Designing an antibody Fv against a peptidyl-prolyl cis-trans isomerase

The target is a peptidyl-prolyl cis-trans isomerase with this sequence: MCCEILGYVRLNTTHGQINLELHCDITPKTCENFIILCKKGYYNGTQFHRSIRHFMIQGGDPTGKGTGGESAWTDAFEDEIRPNLHHEGRGVLSMANSGPATNKSQFFITYRSCKHLDGKHTIFGKNL

The starting Fv, numbered sequentially along VH and along VL, is: VH: QVQLQQSGADLVRPGASVKLSCTASGFTFTSNYMHWVKQRPEQGLEWIGRIYPGNGNTKYAPKFQDKATLTADTSSNTAYLQLSSLTSEDTAVYYCGRGEWFKSWGQGTTLTVSS VL: DIVMTQSQKLMSTSVGDRVSITCKASQIVDGLVAWYQQKPGQSPKPLIYLASRRFTGVPDRFTGSGSGTDFTLTINNVQSDDLADYFCLQALQDPQTFGAGTKLELK

The predicted pose of the binder on its target:
Amino acid sequence: MCCEILGYVRLNTTHGQINLELHCDITPKTCENFIILCKKGYYNGTQFHRSIRHFMIQGGDPTGKGTGGESAWTDAFEDEIRPNLHHEGRGVLSMANSGPATNKSQFFITYRSCKHLDGKHTIFGKNL
Amino acid sequence: QVQLQQSGADLVRPGASVKLSCTASGFTFTSNYMHWVKQRPEQGLEWIGRIYPGNGNTKYAPKFQDKATLTADTSSNTAYLQLSSLTSEDTAVYYCGRGEWFKSWGQGTTLTVSS
Amino acid sequence: DIVMTQSQKLMSTSVGDRVSITCKASQIVDGLVAWYQQKPGQSPKPLIYLASRRFTGVPDRFTGSGSGTDFTLTINNVQSDDLADYFCLQALQDPQTFGAGTKLELK
């Protein structure tokens, strides 16, 4: 994939474009991390390495194995959980993690409601 | 604590090749870009390239495309810079660096190419 | 390639002064600029990333500013330990490129 910043973020993938609106005023650190990594070309050539039909698609790992990634902040960073944001419906953009405050580069986009993830993953945008 | 321990100073003849090492500890080696930088007093700091040890992917500055080869050994947490067809222009201090912002640097390796 | 120009190769200062070291990019770099300090015989030490953010452990008297093509490292209340070479780096576009450096010395 490769990224363009056009007032929203466009992911150009081998299977088409994914246009993402970011919640920059609500989850600013997470959104800025994503924008910086896009600008640096960090996501270029990366895969959606995990796709679960009727659940979500996950990417943003340079290894392609779900084990890699770096943040724009030099270290893993804190969650930005918001009580008014829910993994409701298709097209929710959220951070993958391995527990509290482990955000780096990996993200997922929902195919359906995943409310069991509420309070555990930073929701930072939506598919347009 | 993060450490990048580089191999010791080396003296080599023109036309030879050399392989410099950078051994990492205190962080996940496979999840951090490893960069190499050349420093000469009159030429300053020059970025050679980077490797992602987790997948072996490399990127080189065009100037170093035919001079340098970057590799990584994940079993020893060691990144390598191989320089070929050495000339006096390759005499320099070489640094390894970690991550998107060079947040950690090795101590440097002095390479002298002398006839 | 993006050229990072540090027009001042040598700056003389006194302890307690405020010093500004400039770096100009040949094209817009979106604030993806870092600053490093290097003392003789030592490797570079990270100071600033993303134009204005300090690395952990860097004293508050080091501040970074700028946008577009013009970037500044400011050292307030200069101390003798701050006498070193200072380099900027752009990290937007490969090949990543460094400025030629500015040496800070005592008057």
């Amino acid at each position: 994939m490769c990224c363009e910043i056009l007032g929203y973020v466009r992911l150009n993938t081998t299977h088409g474009q994914i246009n993402l609106e970011l919640h920059c005023d609500i989850t600013p650190k997470t959104c800025e991390n994503f924008i910086i990594l896009c600008k640096k070309g960090y996501y270029n050539g990366t895969q959606f390495h995990r796709s679960i039909r009727h659940f979500m698609i996950q990417g943003g790992d340079p290894t392609g194995k779900g084990t890699g990634g770096e943040s724009a902040w030099t270290d893993a960073f804190e969650d930005e959980i918001r009580p008014n944001l829910h993994h409701e419906g298709r097209g929710v953009l959220s951070m993958a993690n391995s527990g509290p405050a482990t955000n780096k580069s990996q993200f997922f986009i929902t195919y359906r409601s995943c409310k069991h993830l509420d309070g555990k993953h930073t929701i930072f945008g939506k598919n347009l | 604590q993060v450490q990048l321990q580089q191999s010791g100073a080396d003296l080599v003849r023109p036309g030879a090749s050399v392989k410099l090492s950078c051994t990492a500890s205190g962080f996940t080696f496979t999840s951090n870009y490893m960069h190499w930088v050349k420093q000469r007093p009159e030429q300053g700091l020059e970025w050679i390239g980077r490797i992602y040890p987790g997948n072996g992917n490399t990127k080189y500055a065009p100037k170093f495309q035919d001079k340098a080869t970057l590799t990584a050994d994940t079993s020893s947490n060691t990144a390598y810079l191989q320089l070929s067809s050495l000339t006096s222009e390759d005499t320099a201090v070489y640094y390894c660096g970690r991550g998107e912002w060079f947040k950690s640097w090795g101590q440097g390796t002095t390479l002298t190419v002398s006839s | 390639d993006i050229v990072m120009t540090q027009s001042q190769k040598l700056m003389s200062t006194s302890v307690g002064d405020r010093v500004s070291i400039t770096c100009k990019a040949s094209q817009i770099v979106d604030g993806l600029v870092a600053w490093y300090q290097q003392k003789p015989g030592q490797s570079p030490k990270p100071l600033i990333y993303l134009a204005s953010r300090r690395f952990t452990g860097v004293p508050d008297r080091f501040t970074g500013s700028g946008s577009g093509t013009d970037f500044t490292l400011t050292i307030n209340n200069v101390q003798s330990d701050d006498l070193a070479d200072y380099f900027c780096l752009q990290a937007l576009q490969d090949p990543q490129t460094f400025g030629a450096g500015t040496k800070l010395e005592l008057k």

Nothing here was measured: all structures and effects on binding are computed predictions.

The first candidate changes VH tyrosine 52 to leucine, VH lysine 103 to phenylalanine and VL leucine 50 to lysine. Tyr52 rests on target Pro62 and Thr63 and hydrogen-bonds to the Gly69 backbone, Lys103 engages target Thr74 and Asp75, and Leu50 lies against target Ile36 and Trp73. The candidate ranks far worse, with no reliable pose. Removing polar bonds and putting charge on a hydrophobic patch could both contribute.

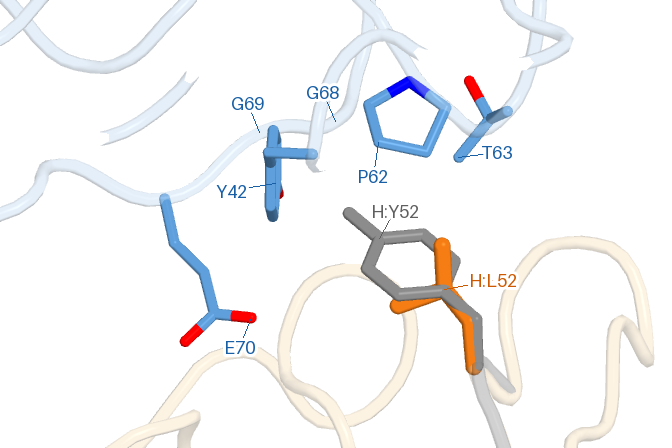
VH tyrosine 52 to leucine, overlaid on the earlier pose near target Pro62, Thr63 and Gly69, with the old side chain gray, the new one orange and target residues blue. Each close-up shows one of several predicted models, with close polar atoms joined by dashes; a bond that most other predictions lack is treated as absent in the text.

Again from the starting design, VL leucine 50 becomes tryptophan, VL alanine 91 proline and VL leucine 92 arginine. Ala91 bonds through its backbone to target Lys40, while Leu92 touches target Lys39. Binding is predicted to be greatly impaired, and the placement is uncertain. Proline constrains the backbone and arginine may repel the lysines, but neither effect is isolated.

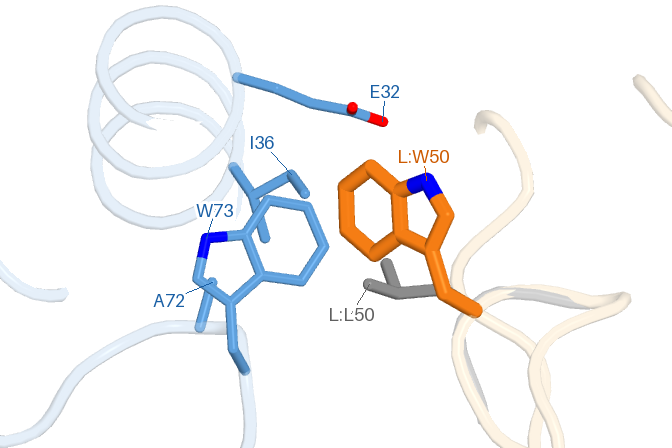
VL leucine 50 to tryptophan, overlaid on the earlier pose near target Ile36 and Trp73.

Next come VH asparagine 57 to lysine, where there is no steady contact, and VH lysine 103 to glutamine, where a salt bridge reaches target Asp75. This pair comes out ahead in the prediction and becomes the working design. Lys57 grazes target Gly45, Gln103 stays against Thr74, and VH Glu100 gains contacts with target Lys40 and Glu70. The Asp75 bridge appears dispensable, though either mutation could explain the gain.

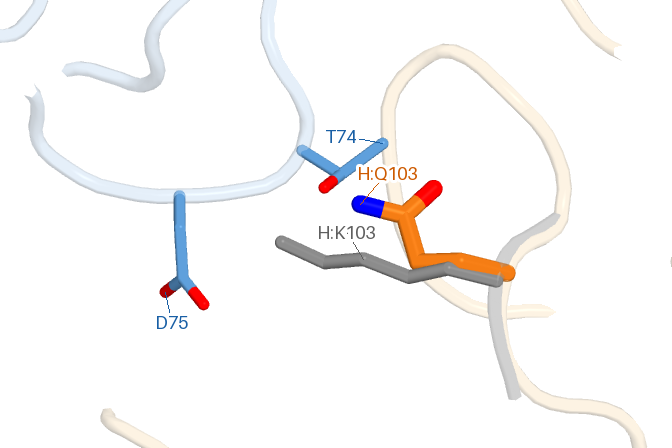
VH lysine 103 to glutamine beside target Thr74 and Asp75.

The following candidate takes VH tyrosine 52 to aspartate, VH glutamate 100 to isoleucine and VL leucine 92 to glutamate. Glu100 lies against target Tyr42 and pairs with Lys40, but also sits near the like-charged Glu70. The result ranks far below the working design and yields no dependable pose. Losing the Tyr52 ring, or placing isoleucine among charged groups, may be responsible.

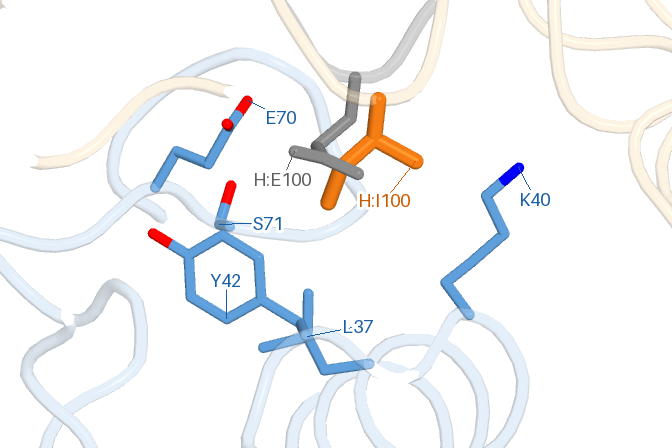
VH glutamate 100 to isoleucine among target Lys40, Tyr42 and Glu70.

In VH, serine 31 now goes to alanine, tyrosine 33 to phenylalanine and glycine 54 to lysine. Ser31 hydrogen-bonds to the target Thr67 backbone, Tyr33 meets target Tyr42 and Glu70, and Gly54 brushes target Thr63 and Lys65. This candidate falls far behind in the prediction, without a trustworthy pose. The missing hydroxyls might matter, as might a long side chain replacing a loop glycine.

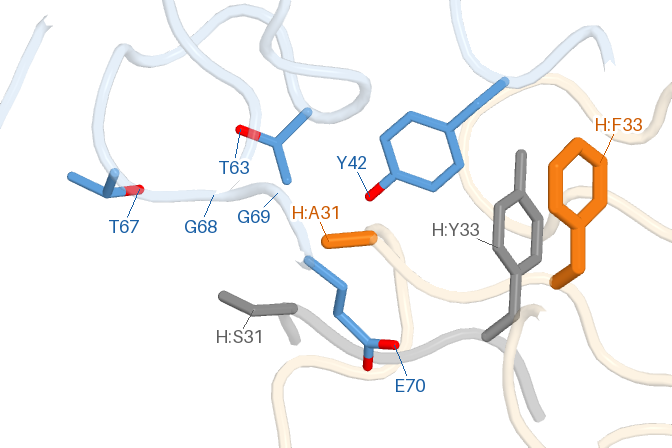
VH serine 31 to alanine and tyrosine 33 to phenylalanine near target Tyr42, Thr67 and Glu70.

Another candidate changes VL leucine 50 to tryptophan and VL arginine 53 to tryptophan. Both original residues lean on target Trp73. It is predicted to bind much worse, and no pose is convincing. The added rings may be too bulky for this patch.

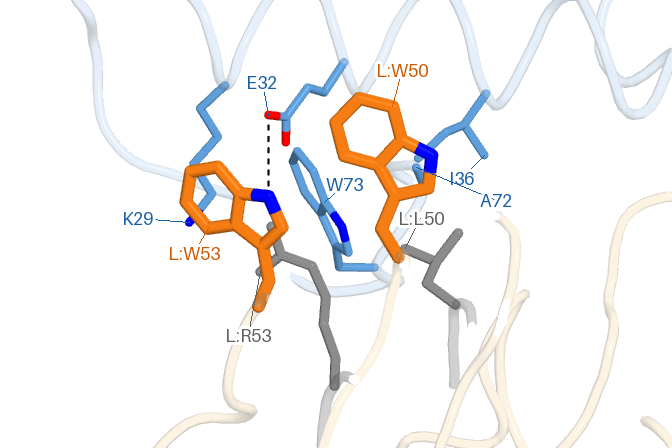
VL leucine 50 and arginine 53, each to tryptophan, around target Ile36 and Trp73.

VL leucine 32 to isoleucine alters a side chain resting on target Lys40. The mutation is predicted to improve binding and joins the working design. Ile32 touches the same lysine, so the contacts do not explain the gain; branching closer to the backbone may give a better fit.

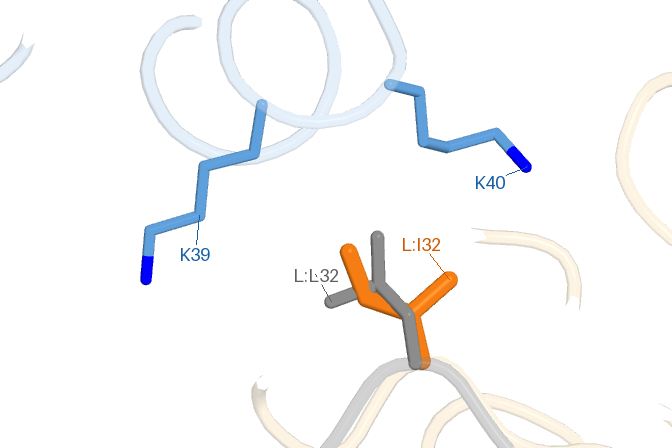
VL leucine 32 to isoleucine beside target Lys39 and Lys40.

Then come VH asparagine 32 to histidine, VH glutamate 100 to glutamine and VL glutamine 96 to glutamate. Asn32 and Glu100 both touch target Glu70, whereas Gln96 has no steady partner. The modelled interface improves, and all three are carried forward. Gln100 gives up the Lys40 salt bridge but keeps its packing and bonds to the target Ser71 backbone. His32 only skims Glu70, and Glu96 stays out of contact. Relief of repulsion from Glu70 is a plausible reason, although the mutations are not separated.

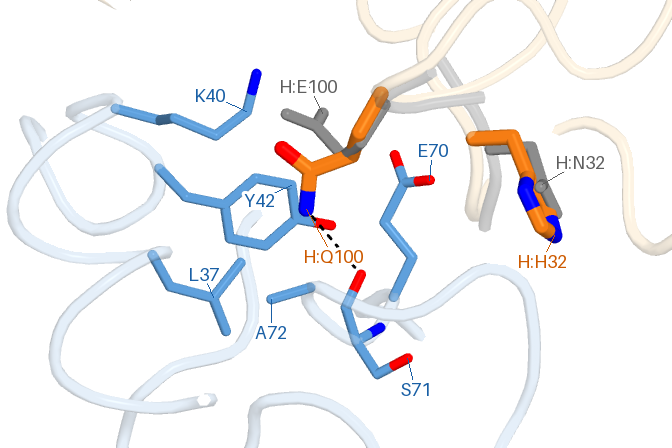
VH glutamate 100 to glutamine and asparagine 32 to histidine near target Lys40, Glu70 and Ser71.

On this background, VH histidine 32 becomes tyrosine, VH asparagine 55 serine and VL tyrosine 49 isoleucine. His32 is near target Glu70, Asn55 bonds to the target Pro62 backbone, and Tyr49 covers target Trp73 and Thr74. The modelled interface deteriorates sharply. Tyr32 settles against Glu70, but Ser55 loses the bond and Ile49 loses steady contact. VL Leu50 also leaves Trp73, and the VL salt bridges to target Glu32 and Lys39 disappear, suggesting that Tyr49 supports its neighbors.

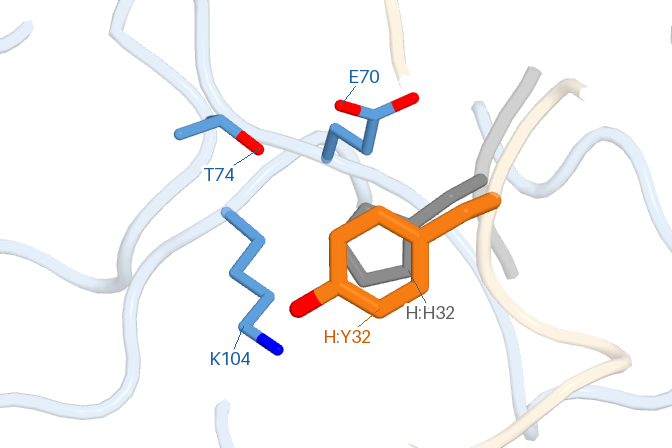
VH histidine 32 to tyrosine near target Glu70 and Thr74.

The next candidate combines VH serine 31 to glycine, tyrosine 33 to phenylalanine and tyrosine 52 to aspartate. The original residues all hydrogen-bond along the target loop from Thr67 to Glu70. It ranks much worse. Those bonds vanish, and Asp52 hardly reaches target Pro62, although Phe33 still meets Tyr42. The weakened hold on this loop probably explains the drop.

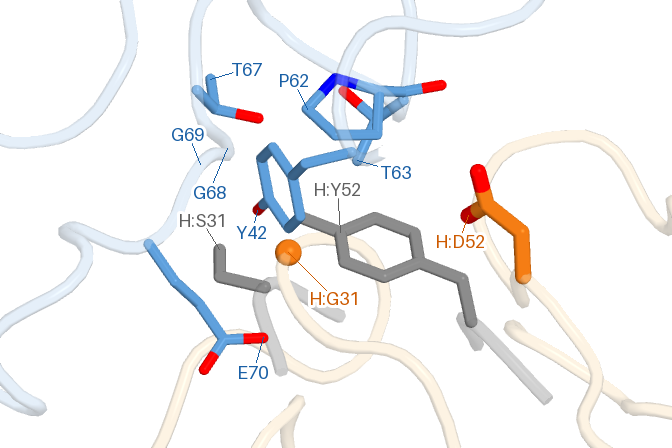
VH tyrosine 52 to aspartate and serine 31 to glycine near target Pro62, Thr67 and Gly69.

In VL, aspartate 30 goes to proline, arginine 53 to threonine and leucine 92 to isoleucine. Asp30 pairs with target Lys39, which Leu92 also touches, and Arg53 pairs with target Glu32 while lying on Trp73. Predicted binding is worse. Ile92 keeps its contact, but Pro30 only grazes Lys39 and Thr53 has no steady partner. The lost salt bridges are the likely cost.

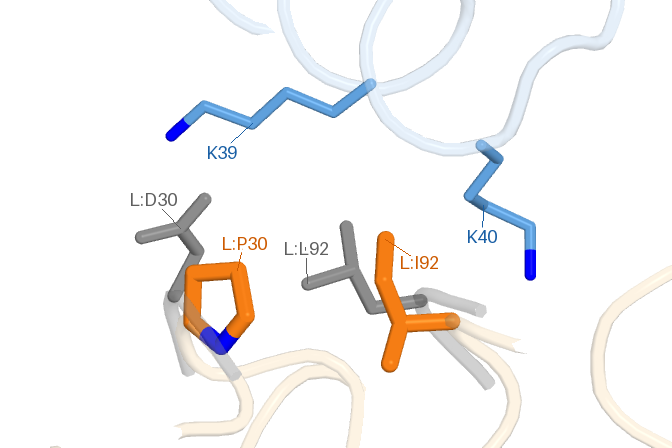
VL leucine 92 to isoleucine and aspartate 30 to proline beside target Lys39 and Lys40.

VH serine 31 to arginine and VH histidine 32 to lysine replace the residues facing target Thr67 and Glu70. The pair comes out behind in the prediction. Arg31 bonds to the backbone of target Thr67 and Gly68, and Lys32 to that of Thr74. However, Arg31 also approaches target Lys104, and that repulsion may outweigh the added bonds.

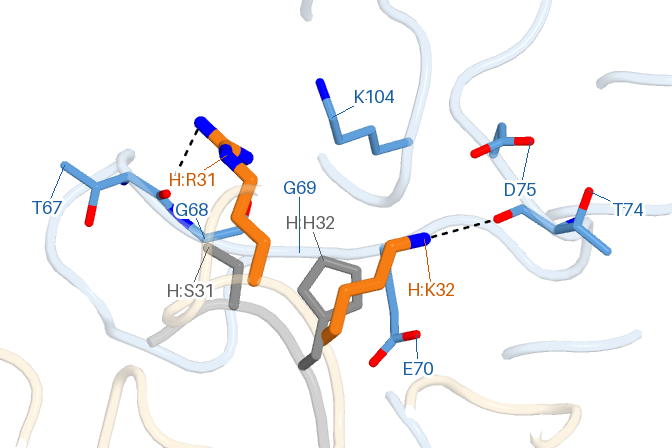
VH serine 31 to arginine and histidine 32 to lysine near target Thr67, Glu70 and Lys104.

Now VH serine 31 becomes threonine, VH asparagine 55 valine and VL arginine 53 alanine. Their polar partners on the target are Thr67, Pro62 and Glu32, respectively. This candidate ranks worse. Thr31 rests on target Gly68, Val55 on Thr63, and Ala53 makes no lasting contact. Simple packing seems a poor substitute for these polar interactions.

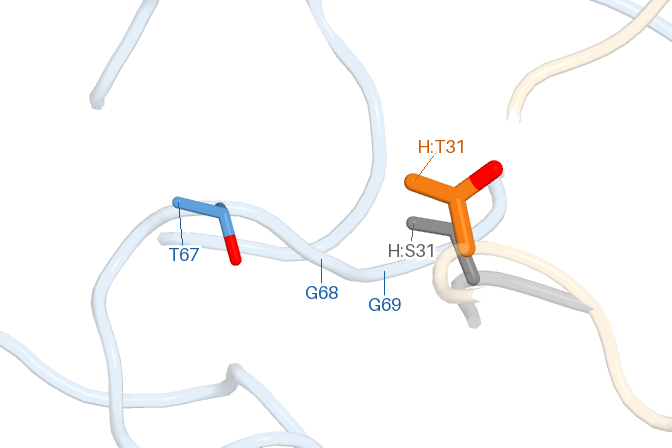
VH serine 31 to threonine beside target Thr67, Gly68 and Gly69.

VH tyrosine 52 to glutamine is paired with VL leucine 50 to methionine. Tyr52 spans target Pro62 and Gly69, and Leu50 spans target Ile36 and Trp73. Together they are predicted to impair binding. Met50 preserves leucine's contacts, while Gln52 loses the Gly69 bond and scarcely meets Pro62, making the missing tyrosine the likelier cause.

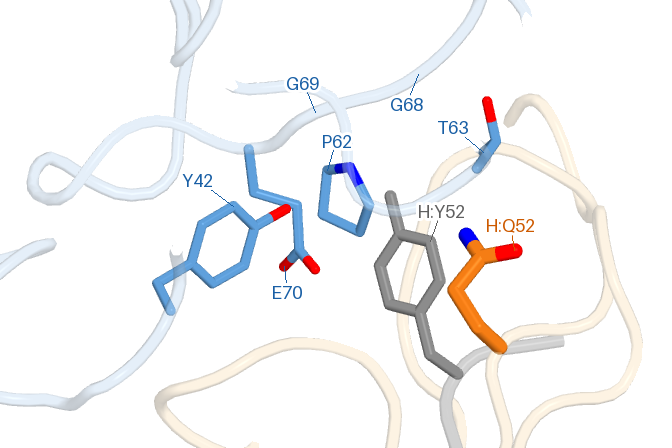
VH tyrosine 52 to glutamine near target Pro62, Thr63 and Gly69.

A further candidate has VH tyrosine 33 to lysine, VH glycine 99 to histidine and VL tyrosine 49 to phenylalanine. Tyr33 lies on target Tyr42, Gly99 brushes target Glu70, and Tyr49 covers target Trp73 and Thr74. The modelled interface deteriorates. Phe49 retains its packing and His99 adds some, but Lys33 leaves Tyr42 and sits near target Lys40. VH Tyr52 and Gln100 also lose hydrogen bonds, so repulsion or crowding may be disturbing the center of the site.

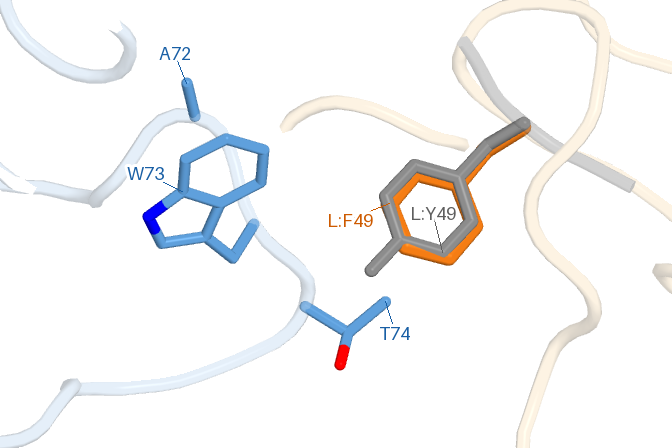
VL tyrosine 49 to phenylalanine beside target Trp73 and Thr74.

VH glutamine 103 to leucine comes with VL leucine 50 to aspartate and VL phenylalanine 55 to methionine. Gln103 skims target Thr74, Phe55 rests on it, and Leu50 contacts target Ile36 and Trp73. The candidate is predicted to bind far worse. Leu103 meets Thr74, but Met55 falls away, and Asp50 loses Trp73 while approaching the like-charged target Glu32. An acid probably suits this hydrophobic patch poorly.

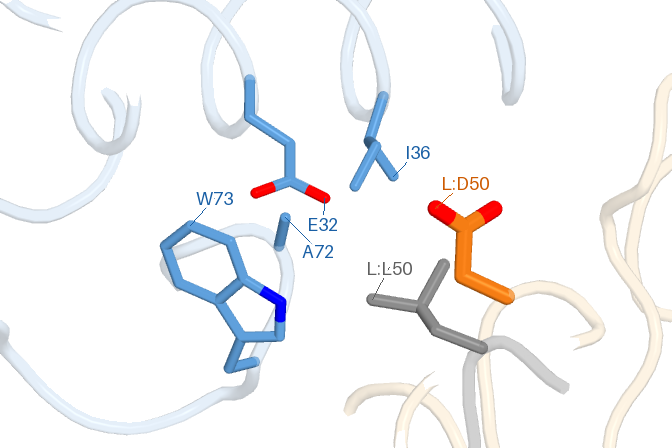
VL leucine 50 to aspartate among target Glu32, Ile36 and Trp73.

The best design overall is the working design, with His32, Lys57, Gln100 and Gln103 in VH and Ile32 and Glu96 in VL. It ranks far better than the start, and its predicted interface is confident. Its sequence is: VH: QVQLQQSGADLVRPGASVKLSCTASGFTFTSHYMHWVKQRPEQGLEWIGRIYPGNGKTKYAPKFQDKATLTADTSSNTAYLQLSSLTSEDTAVYYCGRGQWFQSWGQGTTLTVSS VL: DIVMTQSQKLMSTSVGDRVSITCKASQIVDGIVAWYQQKPGQSPKPLIYLASRRFTGVPDRFTGSGSGTDFTLTINNVQSDDLADYFCLQALQDPETFGAGTKLELK

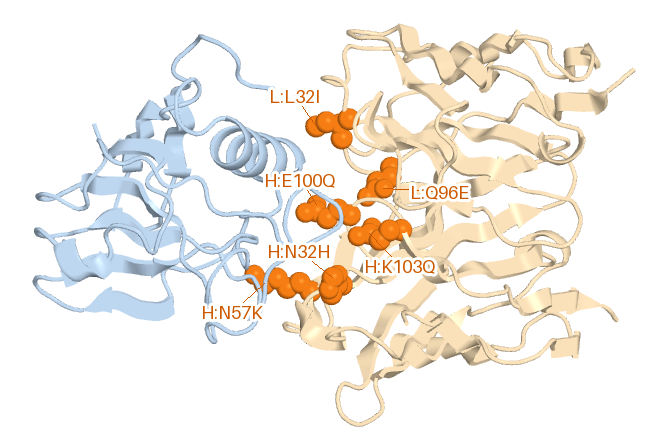
The final complex, with the target pale blue, the binder pale orange and side chains that differ from the start as orange spheres.

For this target, the predictions favor hydrogen bonds to the exposed loop backbone: VH Ser31 to Thr67, Tyr52 to Gly69, Asn55 to Pro62 and Trp101 to Ala72. Near target Tyr42 and Glu70, they favor tyrosine at VH 33 and a neutral, polar glutamine at VH 100. The target patch of Ile36, Trp73 and Thr74 suits aromatic rings at VL 49 and 55 and a medium-sized hydrophobe at VL 50. Target Lys39 and Lys40 take aliphatic packing from VL Ile32 and Leu92, while VL Asp30 and Arg53 supply opposite charges to target Lys39 and Glu32.

The predictions disfavor charge or bulk at VL 50, replacing VH Tyr52, positive charge at VH 31 or 33, and trading hydrogen bonds for mere contact. Most of these lessons come from combined mutations; only isoleucine at VL 32 has a predicted benefit shown on its own.